# Shaping a minibinder against the thioesterase PaaI

A valine on one strand of PaaI offers a partner both a backbone to hydrogen-bond with and a nonpolar side chain to lean on. Our target, the hydroxyphenylacetyl-CoA thioesterase PaaI from Pseudomonadota, presents this valine between a helix and a stretch of sheet, and a 92-residue minibinder reaches across both. All structures and binding effects here are computed predictions, not measurements.

Target sequence: MAASTNSDSAAMSPPTPQQVAQAMHARDHAARALDIKIVAIDLGSATVSMLVRQDMVNGHNMCHGGYMALLCDTAFAYACNSYNLNAVASGFSIEILAPAKLGDTLVAVAVEQVQRGRQGVYDIKLTNQSNEIIALFRGKSARIAGEVITTVNPAGATP

Starting binder: MERVQVKKLEIEVMEDDGRLWMMADATLIYEEDGEEKEKKIFAGLERVETRDPEEIERLKREEREEAKRKLARAEGSESIEEFLRIFAALLN

Here is the predicted structure of the unmutated complex.
Amino acid sequence: MAASTNSDSAAMSPPTPQQVAQAMHARDHAARALDIKIVAIDLGSATVSMLVRQDMVNGHNMCHGGYMALLCDTAFAYACNSYNLNAVASGFSIEILAPAKLGDTLVAVAVEQVQRGRQGVYDIKLTNQSNEIIALFRGKSARIAGEVITTVNPAGATP
Amino acid sequence: MERVQVKKLEIEVMEDDGRLWMMADATLIYEEDGEEKEKKIFAGLERVETRDPEEIERLKREEREEAKRKLARAEGSESIEEFLRIFAALLN
């Protein structure tokens, strides 16, 4: 009868979703320019938030839809890359259901609906600080070659 | 009642992409479907503009106190979803 301890060998663990998100955030100049905050990342899901600033609103103090789409797209990107397998957007749609106003805090929550082969579908719900639904966003992802955090040891070329 | 509690808060400073980052990690504990669960969240993720060790330690203490205040305002939420919604707004 084989002992069950062979799983204790030095098998490399994959990066956690939180580690993947931190690495992406450090390089995500667009999200940082909008001061998008990461709140929670799990396998296939992400929660991010953004304050609606004066430089995001039109003349009626209403947030431009493009900023709302970018916030949702950021949540989508963190969710679909959370497995440490590189993924890109292959398309998305957004339905804006209510206005967002200057001073609102918007929260986008992305949740994986399906991952079939290299293709994934994610739903993103955008709400304000009062939990009113502002927008619904659906993203389609495509996995590509490589990992967000390279798990091959660069120094492991020693004989 | 299945209220969300903060189990711990850790503050780390790390280097990535040539810059220093201060990460505040909070671990939440809650009950869902009769099971106790944990969830890690970012209670803060900010650039650090100094490499002076004394300044870094001061910044970590400040971040801990600020994160504690924000977490306390969301603690006791009835669900993890409610906690995250409240807390996400407080980060801004």

At the outset, binder F42 pairs its backbone with that valine, target V39. The binder's first two strands face the target helix around Q22 and R27, while its second helix and C-terminus lie near target S49. Each variant mutates the template, meaning the best binder so far, and is compared with it.

## W21->Q/I41->H

Applied to the template, W21->Q/I41->H is predicted to disfavor binding. W21, on the binder's second strand, rests against target H25, A26 and R32. Glutamine keeps only the alanine contact and adds a hydrogen bond to target Q22. On the third strand, binder H41 bonds to the backbone of target V39, a residue isoleucine only grazes. The new bonds may not repay the lost aromatic surface, though either mutation could be responsible.

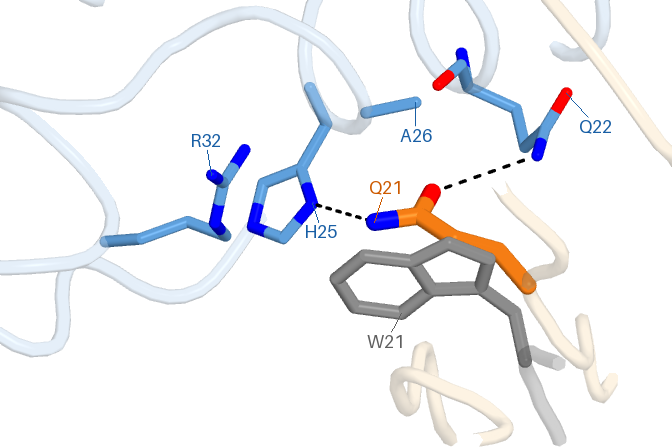
W21->Q beside target Q22, H25, A26 and R32, with the old side chain gray, the new one orange and target residues blue. Each close-up shows one of several predicted models, with close polar atoms joined by dashes; the description keeps to bonds found in a majority of the models.

## D16->L/A88->R

The D16->L/A88->R variant is predicted to bind far less strongly than the template. Binder D16, on the first strand, normally forms a salt bridge with target R27, and helical A88 sits against target V107 with its backbone bonded to target S49. The variant cannot be placed reliably, so its contacts are unknown. Arginine may be too bulky for the alanine's space, but that is conjecture.

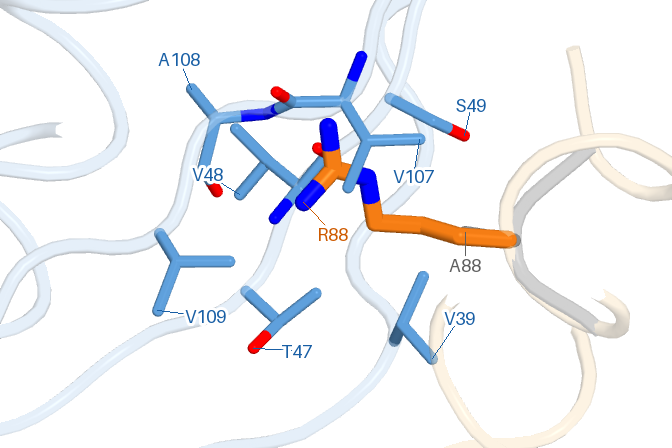
A88->R, with the variant laid onto the template's pose, near target V39, T47, S49 and V107.

## N92->H

After N92->H, the binder is expected to hold the target more tightly than the template does. The terminal asparagine hydrogen-bonds to target S49 and the backbone of target L51. Histidine bonds to both the side chain and backbone of S49, stays against target M50 and L51, and trades contact with target T105 for K37. Its ring seems well suited to combining packing with polar bonds. H92 joins the template.

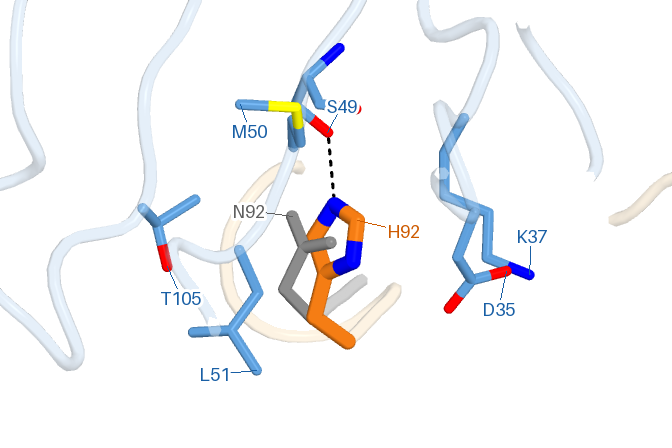
N92->H among target K37, S49, M50, L51 and T105.

## D16->F

The model suggests that D16->F leaves affinity about where it was. Binder position 16 gives up its salt bridge with target R27 and instead lays a ring against target A23, A26 and R27. The added packing plausibly just offsets the lost charge pair, and the template keeps D16.

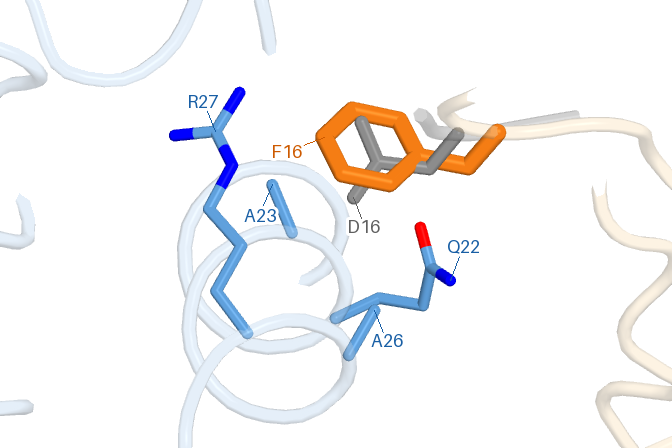
D16->F next to target Q22, A23, A26 and R27.

## H92->D

Once H92->D is made, the binder is predicted to grip the target far more loosely. Aspartate touches target L51 and hydrogen-bonds to target T105, but loses the histidine's hold on target K37, S49 and M50. A short, charged side chain probably covers too little of this patch to pay for shedding its water. H92 stays.

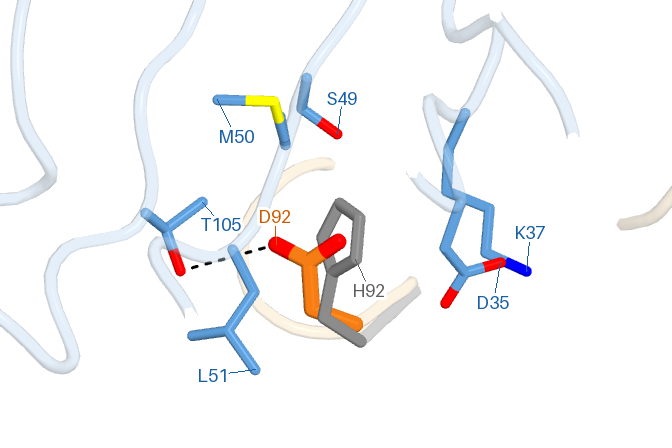
H92->D with target K37, S49, M50, L51 and T105.

## K39->H/L91->F

In the model, K39->H/L91->F strongly disfavors binding relative to the template. K39, on the binder's third strand, forms a salt bridge with target D42, which histidine hardly reaches. Near the end of the binder helix, F91 keeps leucine's contact with target K37 and also meets V39, while binder A89 loses target T105. The broken charge pair is a likely cost, although the larger ring could also disturb the helix's fit.

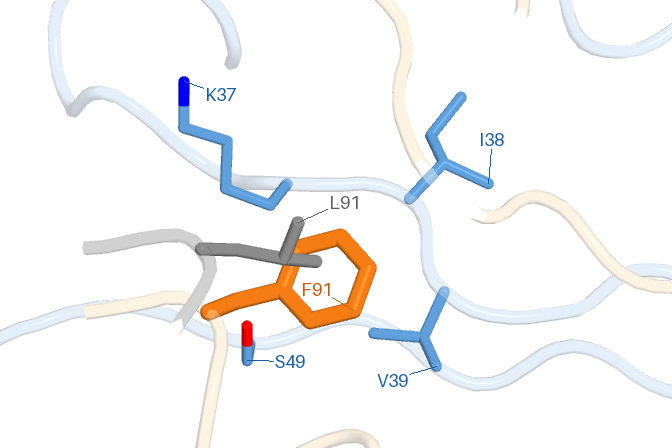
L91->F near target K37, I38, V39 and S49.

## D16->I

The D16->I variant is computed to bind more strongly than the template. Isoleucine settles against target A3, Q22 and A26, and the neighboring binder loop residue D17 takes over the salt bridge to target R27. The binder thus gains nonpolar packing and still has a charge pair, which may explain why isoleucine helps where phenylalanine breaks even. I16 is carried forward.

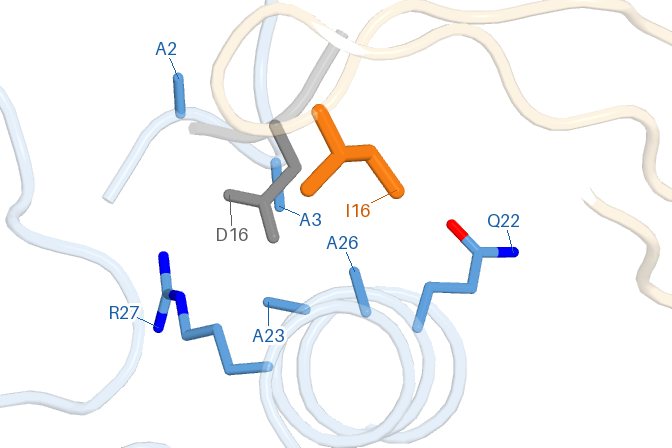
D16->I alongside target A3, Q22, A26 and R27.

## L45->S/A89->V

After L45->S/A89->V, the modelled hold on the target is tighter than the template's. On the binder's third strand, position 45 swaps leucine's contact with target H25 for a hydrogen bond to target Q22. In the helix, V89 meets target T105 as alanine does, but with more nonpolar surface.

Elsewhere, binder E12 and M14 engage target Q19, I16 reaches target R27, and binder R47 no longer sits near the like charge of target R32, although W21 loses target H25. The benefit may come from this wider adjustment and cannot be assigned to one mutation. Both enter the template.

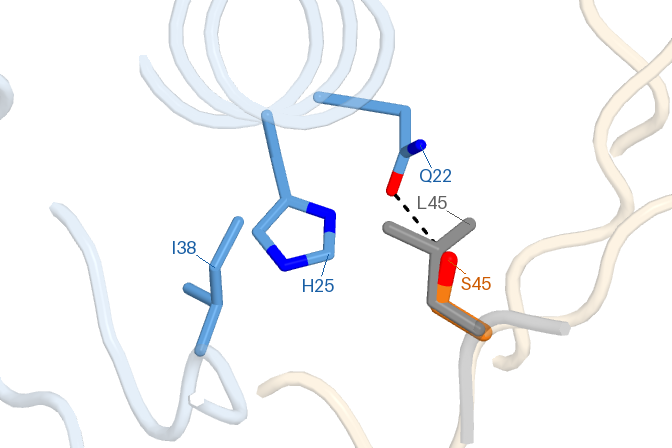
L45->S beside target Q22, H25 and I38.

## I41->K

The model suggests that I41->K leaves affinity much lower than before. Binder I41 only brushes target V39 and A40. Lysine adds a hydrogen bond to the V39 backbone, and some packing appears elsewhere, while binder I16 loses target R27. These contacts do not explain so large a drop. One possibility is that a charge is costly beside nonpolar residues where the two strands pair.

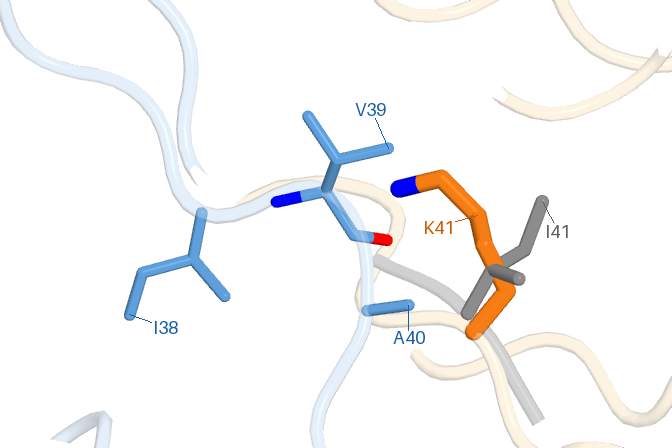
I41->K next to target I38, V39 and A40.

## M14->Q

With M14->Q in place, the expected grip is looser than the template's. Methionine on the binder's first strand lies across target Q19 and Q22, whereas glutamine only skims Q22. Binder E12 also loses its bond to target Q19, and I16 its contact with target R27. Although the target glutamines have polar tips, their carbon stems seem to prefer a nonpolar neighbor.

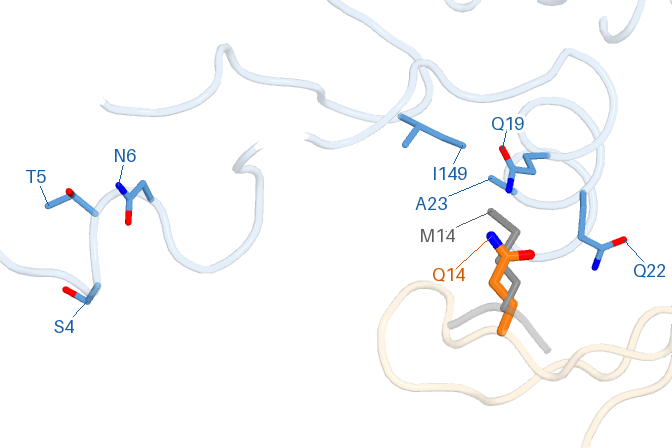
M14->Q among target Q19, Q22, A23 and I149.

## K40->E/L84->F

Applied to the template, K40->E/L84->F disfavors binding in the prediction. Binder K40, on the third strand, rests on target Q18, and the shorter glutamate scarcely reaches it. In the helix, F84 presses on target V39 more than leucine does, but binder L91 loses that same valine. The ring may merely replace an existing contact while the strand gives one up, though the two effects are not separated.

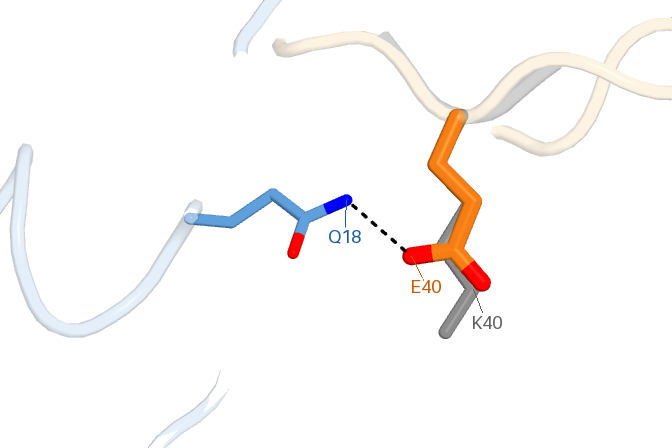
K40->E beside target Q18.

## L91->E/H92->W

The L91->E/H92->W variant is predicted to bind far less strongly than the template. Binder E91 still touches target K37 but drops leucine's contact with target V39. W92 keeps a hydrogen bond to target S49 and spreads out to target D35 and T105. Wider contact need not mean a better fit: the large ring may strain the terminus, the glutamate may leave V39 poorly covered, or both.

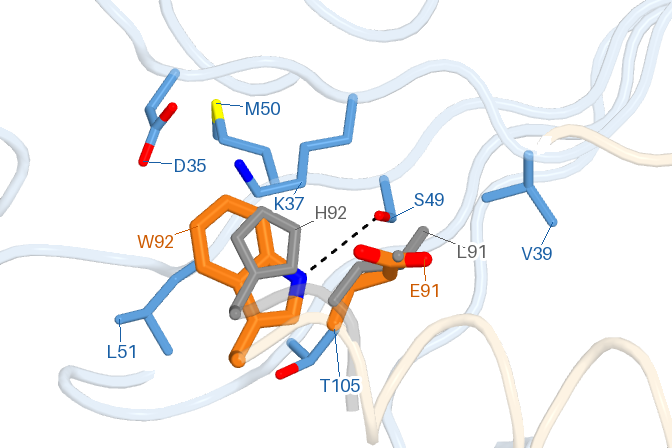
L91->E/H92->W with target D35, K37, V39, S49 and T105.

## E15->L/H92->W

After E15->L/H92->W, the binder is expected to hold on far more loosely than the template does. First-strand position 15 only grazes the target's N-terminal loop with either side chain. W92 again adds target D35 and T105 to histidine's partners, while across the interface binder E12 and M14 lose their hold on the target helix, and binder R47 approaches the like-charged target R32. Tryptophan has now appeared in two large setbacks, which makes it a suspect, but neither tests it alone.

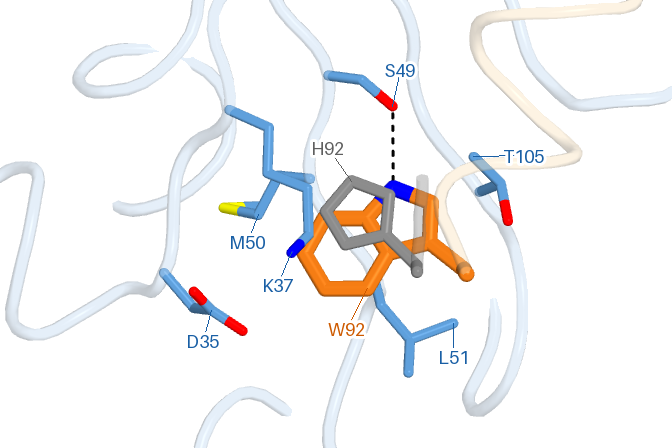
H92->W among target D35, K37, S49, M50, L51 and T105.

## E12->D/D17->N

According to the model, E12->D/D17->N leaves affinity far below the template's. Shortening binder E12 removes its hydrogen bond to target Q19, and neutralizing D17 removes the salt bridge to target R27. Between them, binder M14 and I16 also lose packing on the target helix. Both mutations look conservative, yet together they appear to take away the reach and charge that secure this strand.

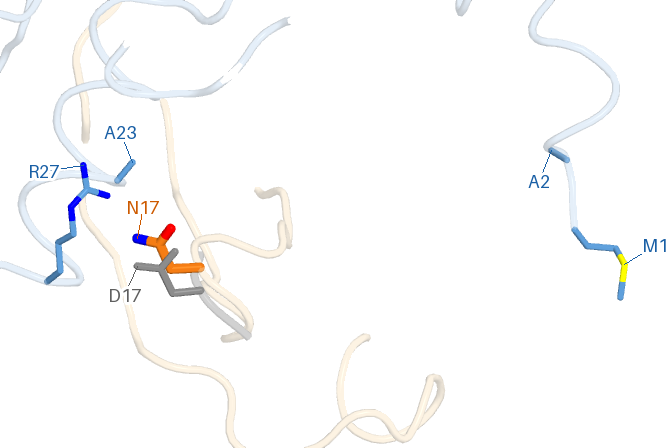
D17->N near target A2, A23 and R27.

## M14->S

Once M14->S is made, the predicted grip is looser than the template's. Serine cannot span target Q19 and Q22 as methionine does, and the links from binder E12 to target Q19 and from I16 to target R27 disappear again. Long and short polar replacements now give similar results, suggesting that methionine's nonpolar bulk supports its neighbors too.

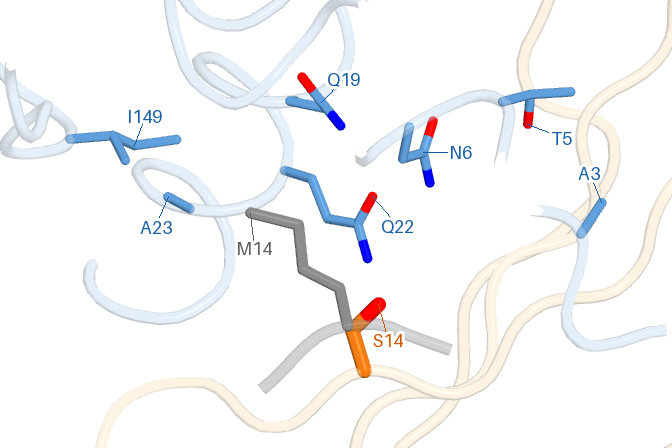
M14->S beside target Q19, Q22, A23 and I149.

## D25->I/F87->M

Applied to the template, D25->I/F87->M is predicted to favor binding. Neither original residue makes a lasting target contact. On the binder's second strand, I25 now rests against target Q18, while M87 in the helix lightly touches target V39. Binder I41 also closes on target A40, and L84 on target V39 and A40. Removing a charge and substituting a flexible chain for a rigid ring may let the surfaces settle together, though the share of each is unknown. Both mutations are kept.

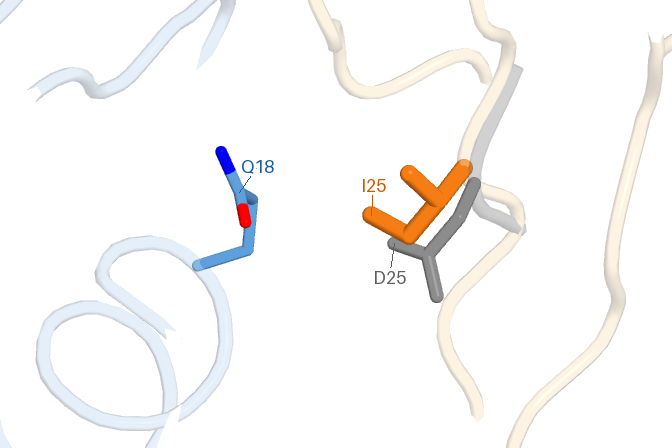
D25->I next to target Q18.

## The design with D16->I/D25->I/L45->S/F87->M/A89->V/N92->H

The best design of the series carries these six mutations and is predicted to bind far better than the start, with a confidently modelled interface.

Final binder: MERVQVKKLEIEVMEIDGRLWMMAIATLIYEEDGEEKEKKIFAGSERVETRDPEEIERLKREEREEAKRKLARAEGSESIEEFLRIMAVLLH

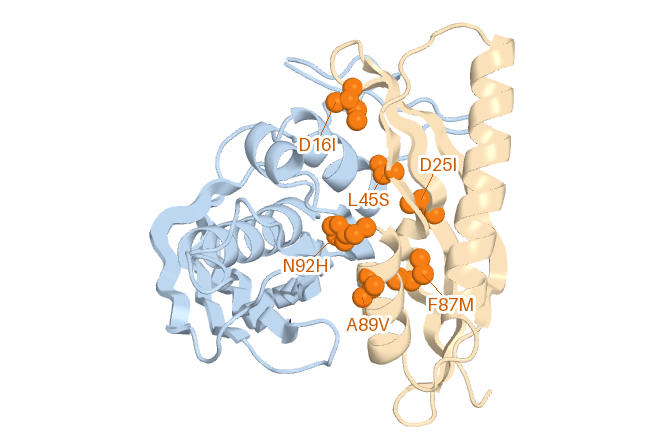
The whole final complex, with the target pale blue, the binder pale orange and side chains that differ from the start as orange spheres.

## What PaaI wants from a binder

Along the target helix, the predictions favor nonpolar packing flanked by polar anchors. Binder M14, I16, W21 and I25 cover the surface, E12 reaches target Q19, S45 bonds to target Q22, and a negative charge at binder position 17 pairs with target R27.

At the center, the favored design keeps the backbone pairing of binder F42 with target V39 and surrounds target V39 and A40 with the binder's aliphatic I41, L84 and L91. It also retains binder K39 for its salt bridge to target D42, and K40 against target Q18. At the binder's C-terminus, histidine is the preferred residue among those tried, hydrogen-bonding to target S49 while packing on the surrounding sheet.

The predictions argue most directly against glutamine or serine at binder position 14, lysine at 41 and aspartate at 92. Paired mutations add more tentative warnings against arginine at 88, tryptophan at 92, and replacing binder E12, D17, W21, K39 or L91. Overall, they favor added nonpolar contact that leaves the target's hydrogen-bonding and charged groups with partners.